# Designing a minibinder for the acyl carrier protein AcpXL

A phenylalanine flanked by acidic side chains marks the binding site on AcpXL, an acyl carrier protein from Xanthomonadaceae. It shares a helix with several other hydrophobic residues, and neighboring loops extend the surface.

Target sequence: MTPSIESQIHSIVAKHGEIDPARLTPDAKLQDLGVDSLEAIEILFDIEEHFDITFPQRDPNLDDGSLGKLVQAVEDALAAKAAAGAAQPAH

Starting binder, 73 residues: SMSFEEEFRIVLEYMRMVRRAVRRKREEGDEAGEEEIRRLFERLFEELAPRADDPERLRRQLLRLYRRVMRQL

Predicted starting complex, target first:
């Protein structure tokens, strides 16, 4: 069984600090978990690498900064990747 | 000094531009894309540094991100 997307994201976020797992709630914002803005960008890169995705150019879910919205952004990007793989020829 | 939200938004906008340049380099072999990435990181530092509490830490963080991007090319 593959860990949930949410669980995998929580693991990636936790690598950037000693974060009490109880604080990893959908409303929690990276800033409030002690993550500075540049570190948050590194987390986004870690997530892109882990899931082999690219976040869209303008994704309002990323502007919010909450873990719940971050999970939504990953789910949306995975769906977009699956759709693109079906339609986009190698050229 | 600059708030978390303002800095995050600025860096994110620059990373969107960097992502486009990476795509051009990887998909089209465009050597100009590599130079554009370097200029974008230089401009990002110039934009953030005057309002940074610790510009030397900012510089180290941006160099780490830049090197990370360049390894992906």
């Amino acid at each position: 069984m593959t860990p949930s997307i949410e669980s995998q994201i929580h693991s990636i976020v936790a690598k950037h600090g000693e974060i009490d797992p109880a604080r990893l709630t959908p409303d929690a914002k990276l800033q409030d978990l002690g993550v500075d803005s540049l570190e948050a960008i590194e987390i986004l890169f870690d997530i892109e690498e882990h899931f082999d995705i690219t976040f869209p150019q303008r994704d309002p879910n990323l502007d919010d900064g909450s873990l719940g919205k971050l999970v939504q952004a990953v789910e949306d990007a995975l769906a977009a990747k699956a759709a693109a793989g079906a339609a986009q020829p190698a050229h | 000094s600059m708030s978390f939200e303002e800095e995050f938004r600025i860096v994110l906008e620059y990373m969107r531009m960097v992502r486009r340049a990476v795509r051009r380099k990887r998909e089209e072999g465009d050597e100009a894309g590599e130079e554009e990435i370097r200029r974008l990181f230089e401009r990002l530092f110039e934009e953030l540094a005057p309002r940074a509490d610790d510009p030397e830490r900012l510089r180290r963080q941006l160099l780490r991100l830049y090197r990370r991007v360049m390894r992906q090319l």

Every structure and binding change here is a computed prediction, not an observation. The binder meets the target through helices 1 and 3. Each variant mutates the best binder so far, called the baseline.

## Arg16 to Glu, Gln61 to Arg

Binder Arg16, in helix 1, hydrogen-bonds to the target's Gln57 backbone near positively charged Arg58. Binder Gln61, in helix 3, hydrogen-bonds to target Asp36 and touches Leu38. What follows from changing both charges?

Result: The ranking hardly moves. Arg61 forms a salt bridge with Asp36, but Glu16 loses the backbone bond and binder Arg64 loses its bridge to target Glu42. These changes may cancel.

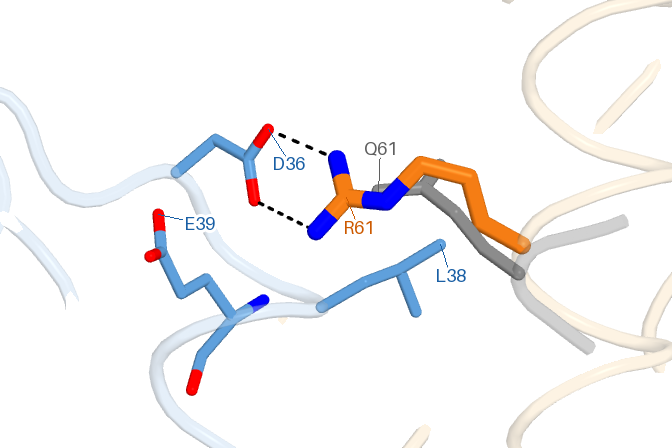
Gln61 to Arg near target Asp36, Leu38 and Glu39, with the old side chain gray, the new orange and target residues blue. Only one of the repeated predictions is pictured each time, with dashes for its possible hydrogen bonds; only those that persist from model to model count as bonds in the text.

## Glu7 to Gln, Val11 to Ala

In helix 1, Glu7 hydrogen-bonds to target Ser37 and touches Leu38, while Val11 rests against target Leu38 and Ile41. Do the charge and bulk matter?

Result: Predicted binding is similar. Both Leu38 contacts go, but the Ser37 bond and Ile41 contact remain. Binder Met15 also reaches Ile41, perhaps compensating.

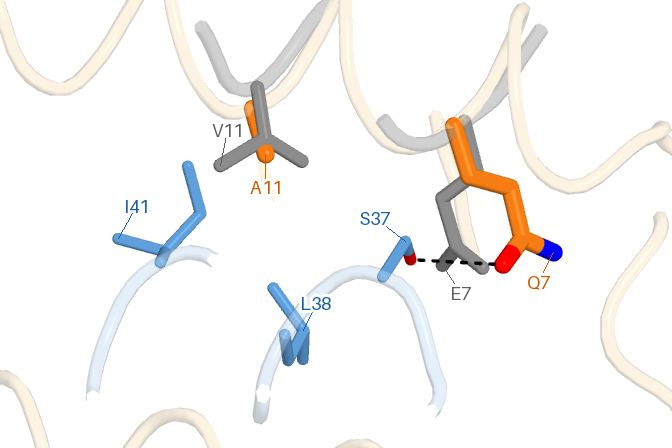
Glu7 to Gln and Val11 to Ala near target Ser37, Leu38 and Ile41.

## Arg16 to Lys, Arg68 to Gln

Arg16 bonds to target Gln57. Arg68, in helix 3, lies against target Phe45 and forms salt bridges with Asp46 and Glu49. Can lysine and glutamine stand in?

Result: The variant ranks worse. Gln68 makes only a hydrogen bond to Asp46, and Lys16 loses the backbone bond. Removing a positive charge from this acidic patch is a plausible cause, though neither mutation is isolated.

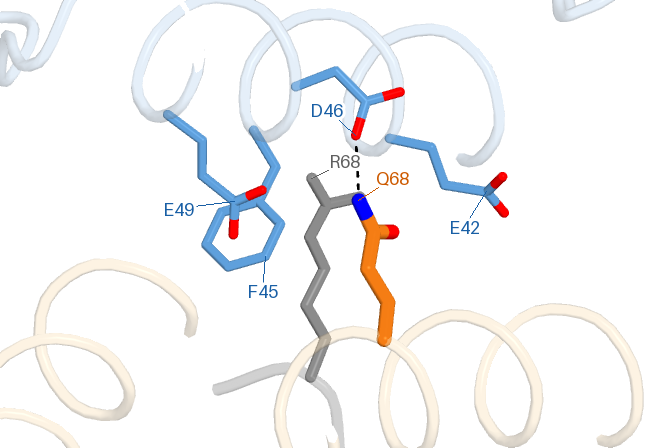
Arg68 to Gln near target Phe45, Asp46 and Glu49.

## Phe4 to Ala, Arg68 to Ser

Phe4, early in helix 1, covers target Gln31, Asp36 and Ser37, while Arg68 engages the acidic patch. What happens when both shrink?

Result: A large predicted loss. The binder cannot be placed reliably, so its contacts are unknown. Both the missing ring and the missing charge may contribute.

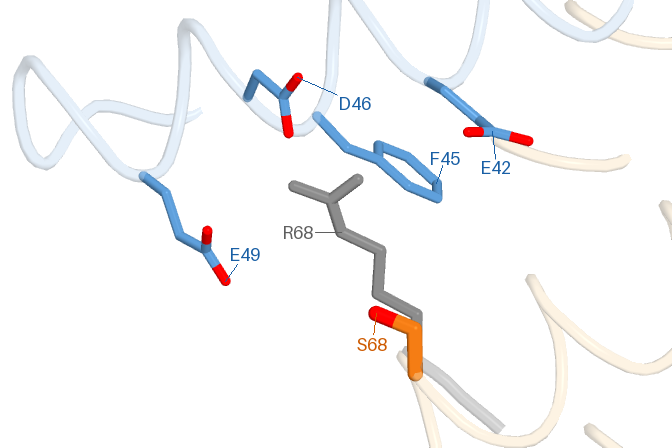
Arg68 to Ser, overlaid on the baseline pose, near target Phe45, Asp46 and Glu49.

## Arg16 to Glu, Arg57 to Lys

Binder Arg16 touches target Gln57 close to Arg58, and binder Arg57, in helix 3, pairs with target Asp36. How do glutamate and lysine compare?

Result: This variant is predicted to bind better and becomes the baseline. Glu16 still touches Gln57, and Lys57 keeps the salt bridge. Relieving repulsion with Arg58 may help, but Glu16 brings no gain alongside Arg61, so the credit stays with the pair.

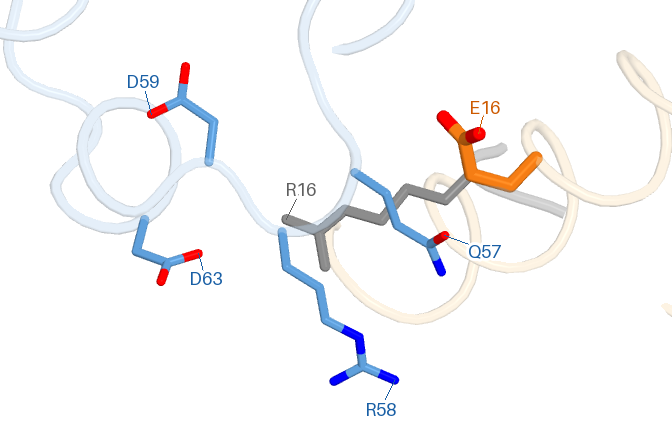
Arg16 to Glu near target Gln57 and Arg58.

## Glu16 to Tyr, Gln72 to Met

Glu16 leans on target Gln57, and Gln72, at the end of helix 3, hydrogen-bonds to target Glu49. What do less polar side chains do here?

Result: The variant ranks level with the baseline. Tyr16 touches Gln57, and Met72 has no lasting partner. A new salt bridge from binder Glu13 to target Arg58 may offset the lost bond.

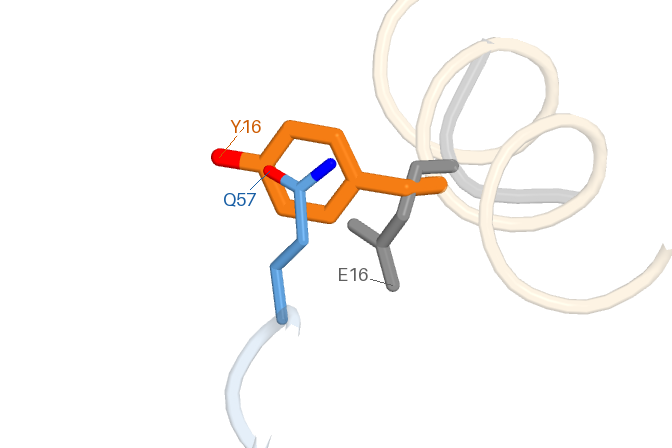
Glu16 to Tyr near target Gln57.

## Glu5 to Asp, Glu16 to Tyr

Glu5, in helix 1, only grazes target Asp63, while Glu16 touches target Gln57. How does tyrosine fare in this pairing?

Result: A predicted gain, and both mutations join the baseline. Asp5 remains peripheral. Tyr16 lies against target Pro56 and Gln57 and hydrogen-bonds to the Pro56 backbone, while binder Glu13 bonds to Gln57 and pairs with Arg58. A closer fit to this loop probably helps, although the previous variant shows that tyrosine does not guarantee it.

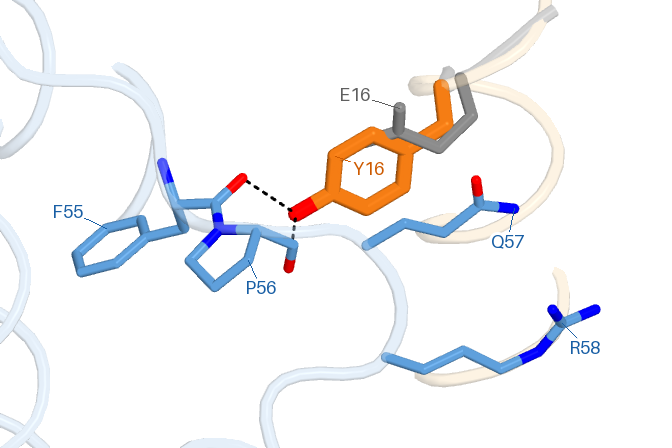
Glu16 to Tyr near target Pro56, Gln57 and Arg58.

## Leu12 to Met, Leu58 to Ala

Leu12, in helix 1, contacts target Ile41, and Leu58, in helix 3, brushes target Leu38. What comes of replacing both leucines?

Result: The variant is inferior by the score. Met12 adds target Leu44, but binder Gln72 loses its bond to Glu49, and binder Glu7 and Glu13 lose some packing. Alanine may weaken support between the binder's helices, though the contacts do not establish this.

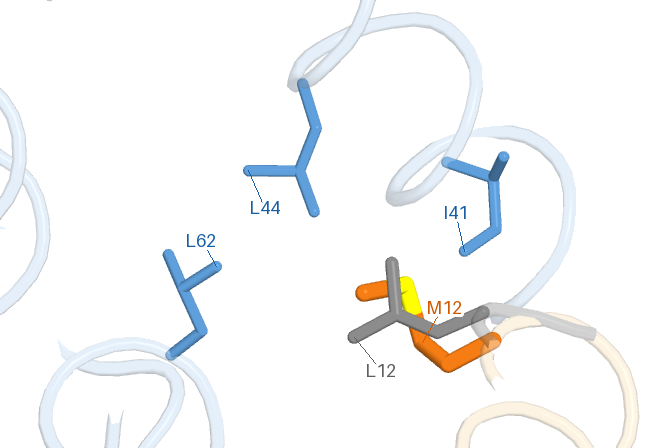
Leu12 to Met near target Ile41, Leu44 and Leu62.

## Phe4 to Tyr, Arg64 to Lys

Phe4 covers target Gln31, Asp36 and Ser37, while Arg64, in helix 3, now only skims target Glu42. Do two conservative mutations register?

Result: The prediction is essentially unchanged. Tyr4 keeps the same partners and Lys64 stays marginal, suggesting that either aromatic ring suits position 4.

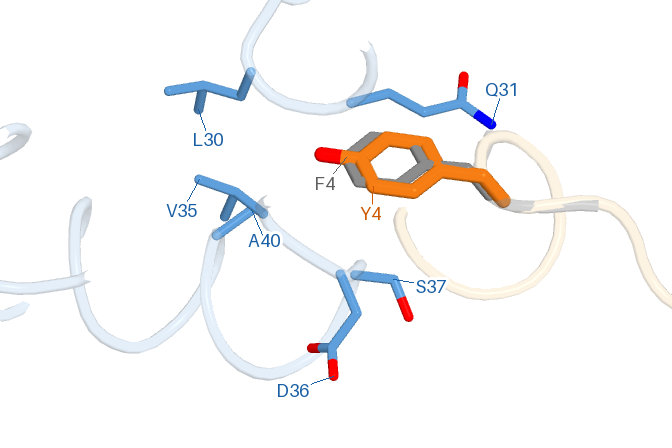
Phe4 to Tyr near target Gln31, Asp36 and Ser37.

## Ile10 to Leu, Val69 to Ile

Neither Ile10, in helix 1, nor Val69, in helix 3, touches the target consistently. Does reshaping them matter?

Result: The rank is about the same. Leu10 stays out of contact and Ile69 just reaches target Phe45, apparently too lightly to count.

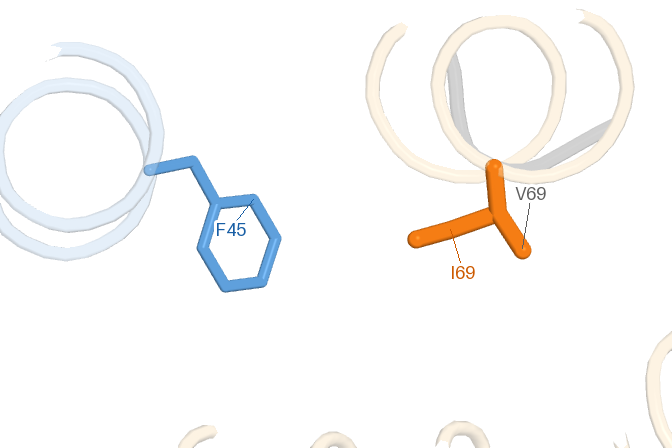
Val69 to Ile near target Phe45.

## Leu12 to Met, Glu42 to Arg

Leu12 contacts target Ile41, while the binder's own Glu42, in helix 2, has no regular target partner. What do methionine and a charge reversal bring?

Result: No clear predicted change. Arg42 stays unengaged and Met12 adds target Leu44. That may be offset as binder Gln72 loses its bond and binder Glu13 some packing.

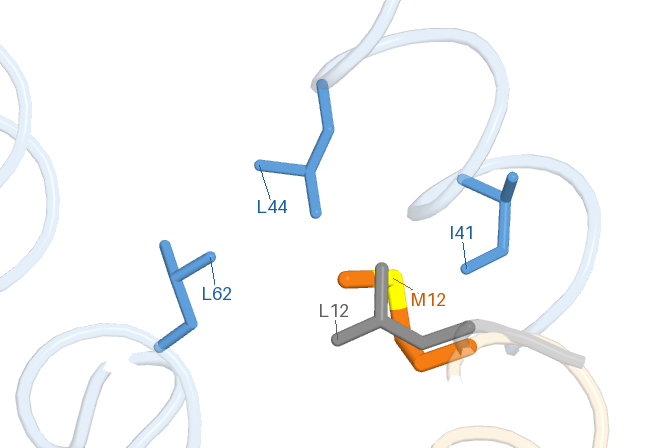
Leu12 to Met beside target Ile41, Leu44 and Leu62.

## Val11 to Ala, Leu12 to Met

Both residues touch target Ile41, and Val11 also meets target Leu38. What if one shortens and the other lengthens?

Result: Variant and baseline rank alike. Ala11 retains only faint contacts, while Met12 reaches target Leu44 and binder Leu62 meets target Leu38. The hydrophobic packing seems merely redistributed.

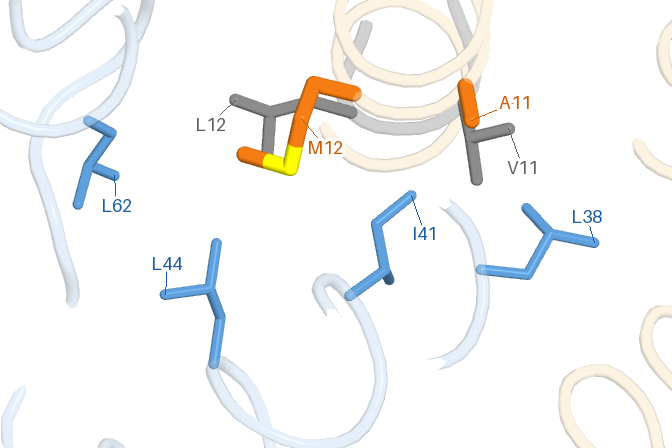
Val11 to Ala and Leu12 to Met near target Leu38, Ile41 and Leu44.

## Lys57 to Arg, Leu65 to Met

In helix 3, Lys57 pairs with target Asp36, and Leu65 nestles among target Ile41, Glu42 and Phe45. How do longer side chains fare?

Result: The variant is predicted to bind worse. Arg57 keeps the bridge and Met65 adds target Leu38, but binder Glu13, Arg68 and Gln72 lose polar links to target Gln57, Glu42 and Glu49, respectively. Either mutation may shift how the binder sits.

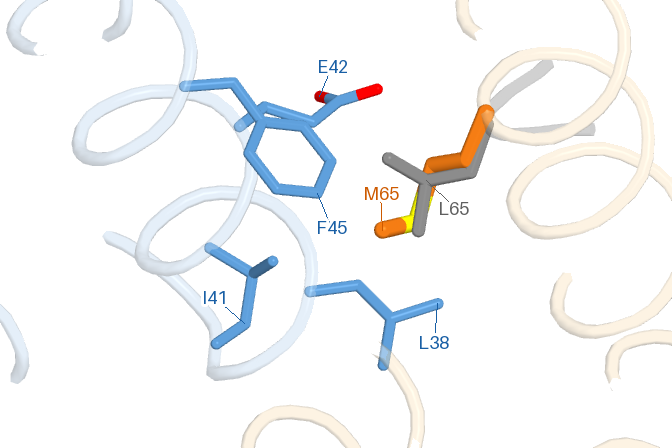
Leu65 to Met near target Leu38, Ile41, Glu42 and Phe45.

## Phe4 to Arg, Tyr16 to Glu

Phe4 covers target Gln31, Asp36 and Ser37, and Tyr16 holds target Pro56 and Gln57. Can charges replace both rings?

Result: It ranks worse. Arg4 only grazes Gln31, Glu16 trades Pro56 for target Arg58, and binder Phe8 loses target Ile41 and Leu44. Helix 1 probably sits less snugly, despite new contacts elsewhere.

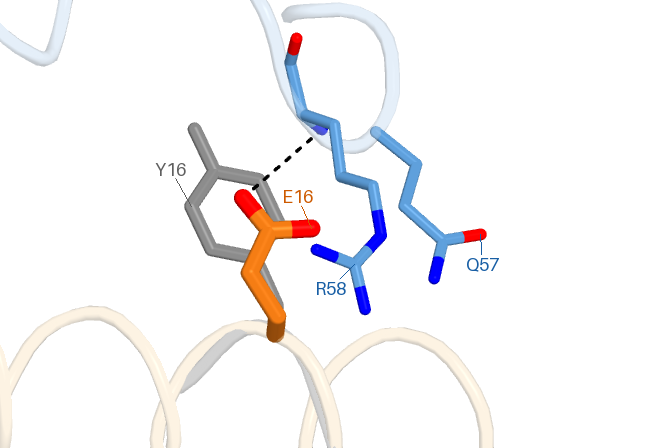
Tyr16 to Glu near target Gln57 and Arg58, with the baseline overlaid on the new pose.

## Arg19 to Leu, Arg68 to Ser

Arg19, in helix 1, pairs with target Glu48 and touches Thr54. Arg68 lies on target Phe45 and now bridges Glu42, Asp46 and Glu49. What do uncharged replacements do?

Result: The variant ranks far worse, and no dependable bound structure emerges. Every variant lacking Arg68 falls behind, which suggests that its charge matters, though each carries a second mutation.

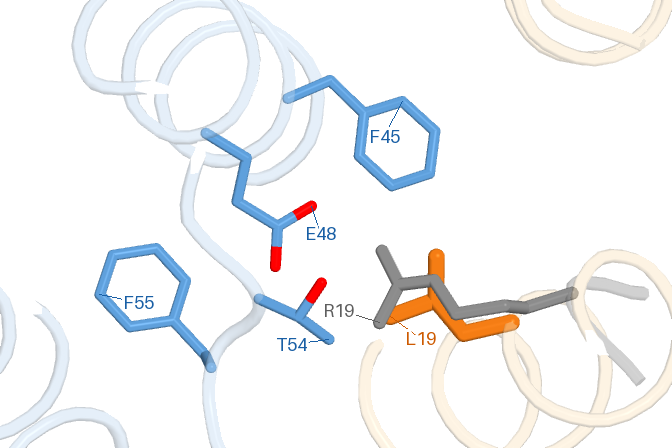
Arg19 to Leu near target Phe45, Glu48 and Thr54.

## Leu12 to Met, Val69 to Ile

Leu12 touches target Ile41, and Val69 has no consistent partner. Does extending both change the prediction?

Result: Hardly at all. Met12 again adds target Leu44 and Ile69 brushes target Phe45, so extra hydrophobic reach here seems to offer little.

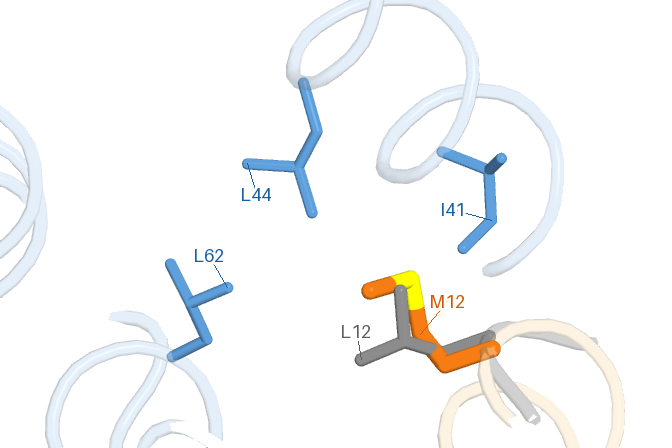
Leu12 to Met with target Ile41, Leu44 and Leu62.

## The overall best design

The best design carries Glu5 to Asp, Arg16 to Tyr (by way of Glu) and Arg57 to Lys. It ranks far better than the start, and its interface is predicted with confidence.

Final sequence: SMSFDEEFRIVLEYMYMVRRAVRRKREEGDEAGEEEIRRLFERLFEELAPRADDPEKLRRQLLRLYRRVMRQL

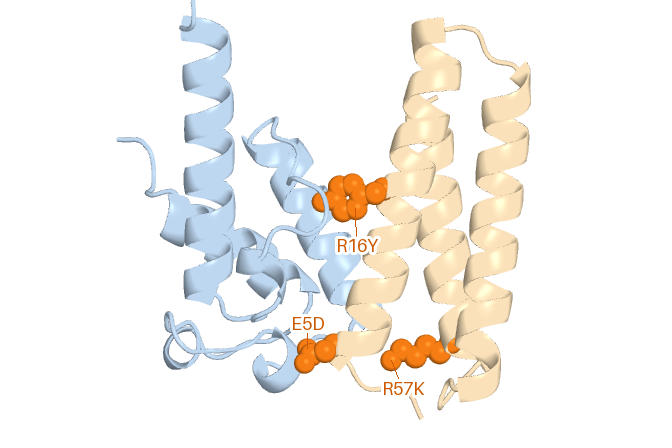
The final complex, with the target pale blue, the binder pale orange and side chains that differ from the start as orange spheres.

## What AcpXL wants from a binder

The predictions favor a hydrophobic center, with binder Phe8, Val11, Leu12, Met15 and Leu65 covering target Leu38, Ile41, Leu44 and Phe45. Positive side chains surround it: Arg68 at target Glu42, Asp46 and Glu49, Arg19 at target Glu48, and Lys57 at target Asp36. They also favor an aromatic ring at binder position 4, and Tyr16 with Glu13 against the target loop from Pro56 to Arg58.

Alanine at binder position 11 and methionine at 12 can be tolerated. Although the evidence comes from paired mutations, the predictions argue against removing Arg68, stripping the ring from position 4, or adding hydrophobic contact at the expense of the surrounding polar bonds.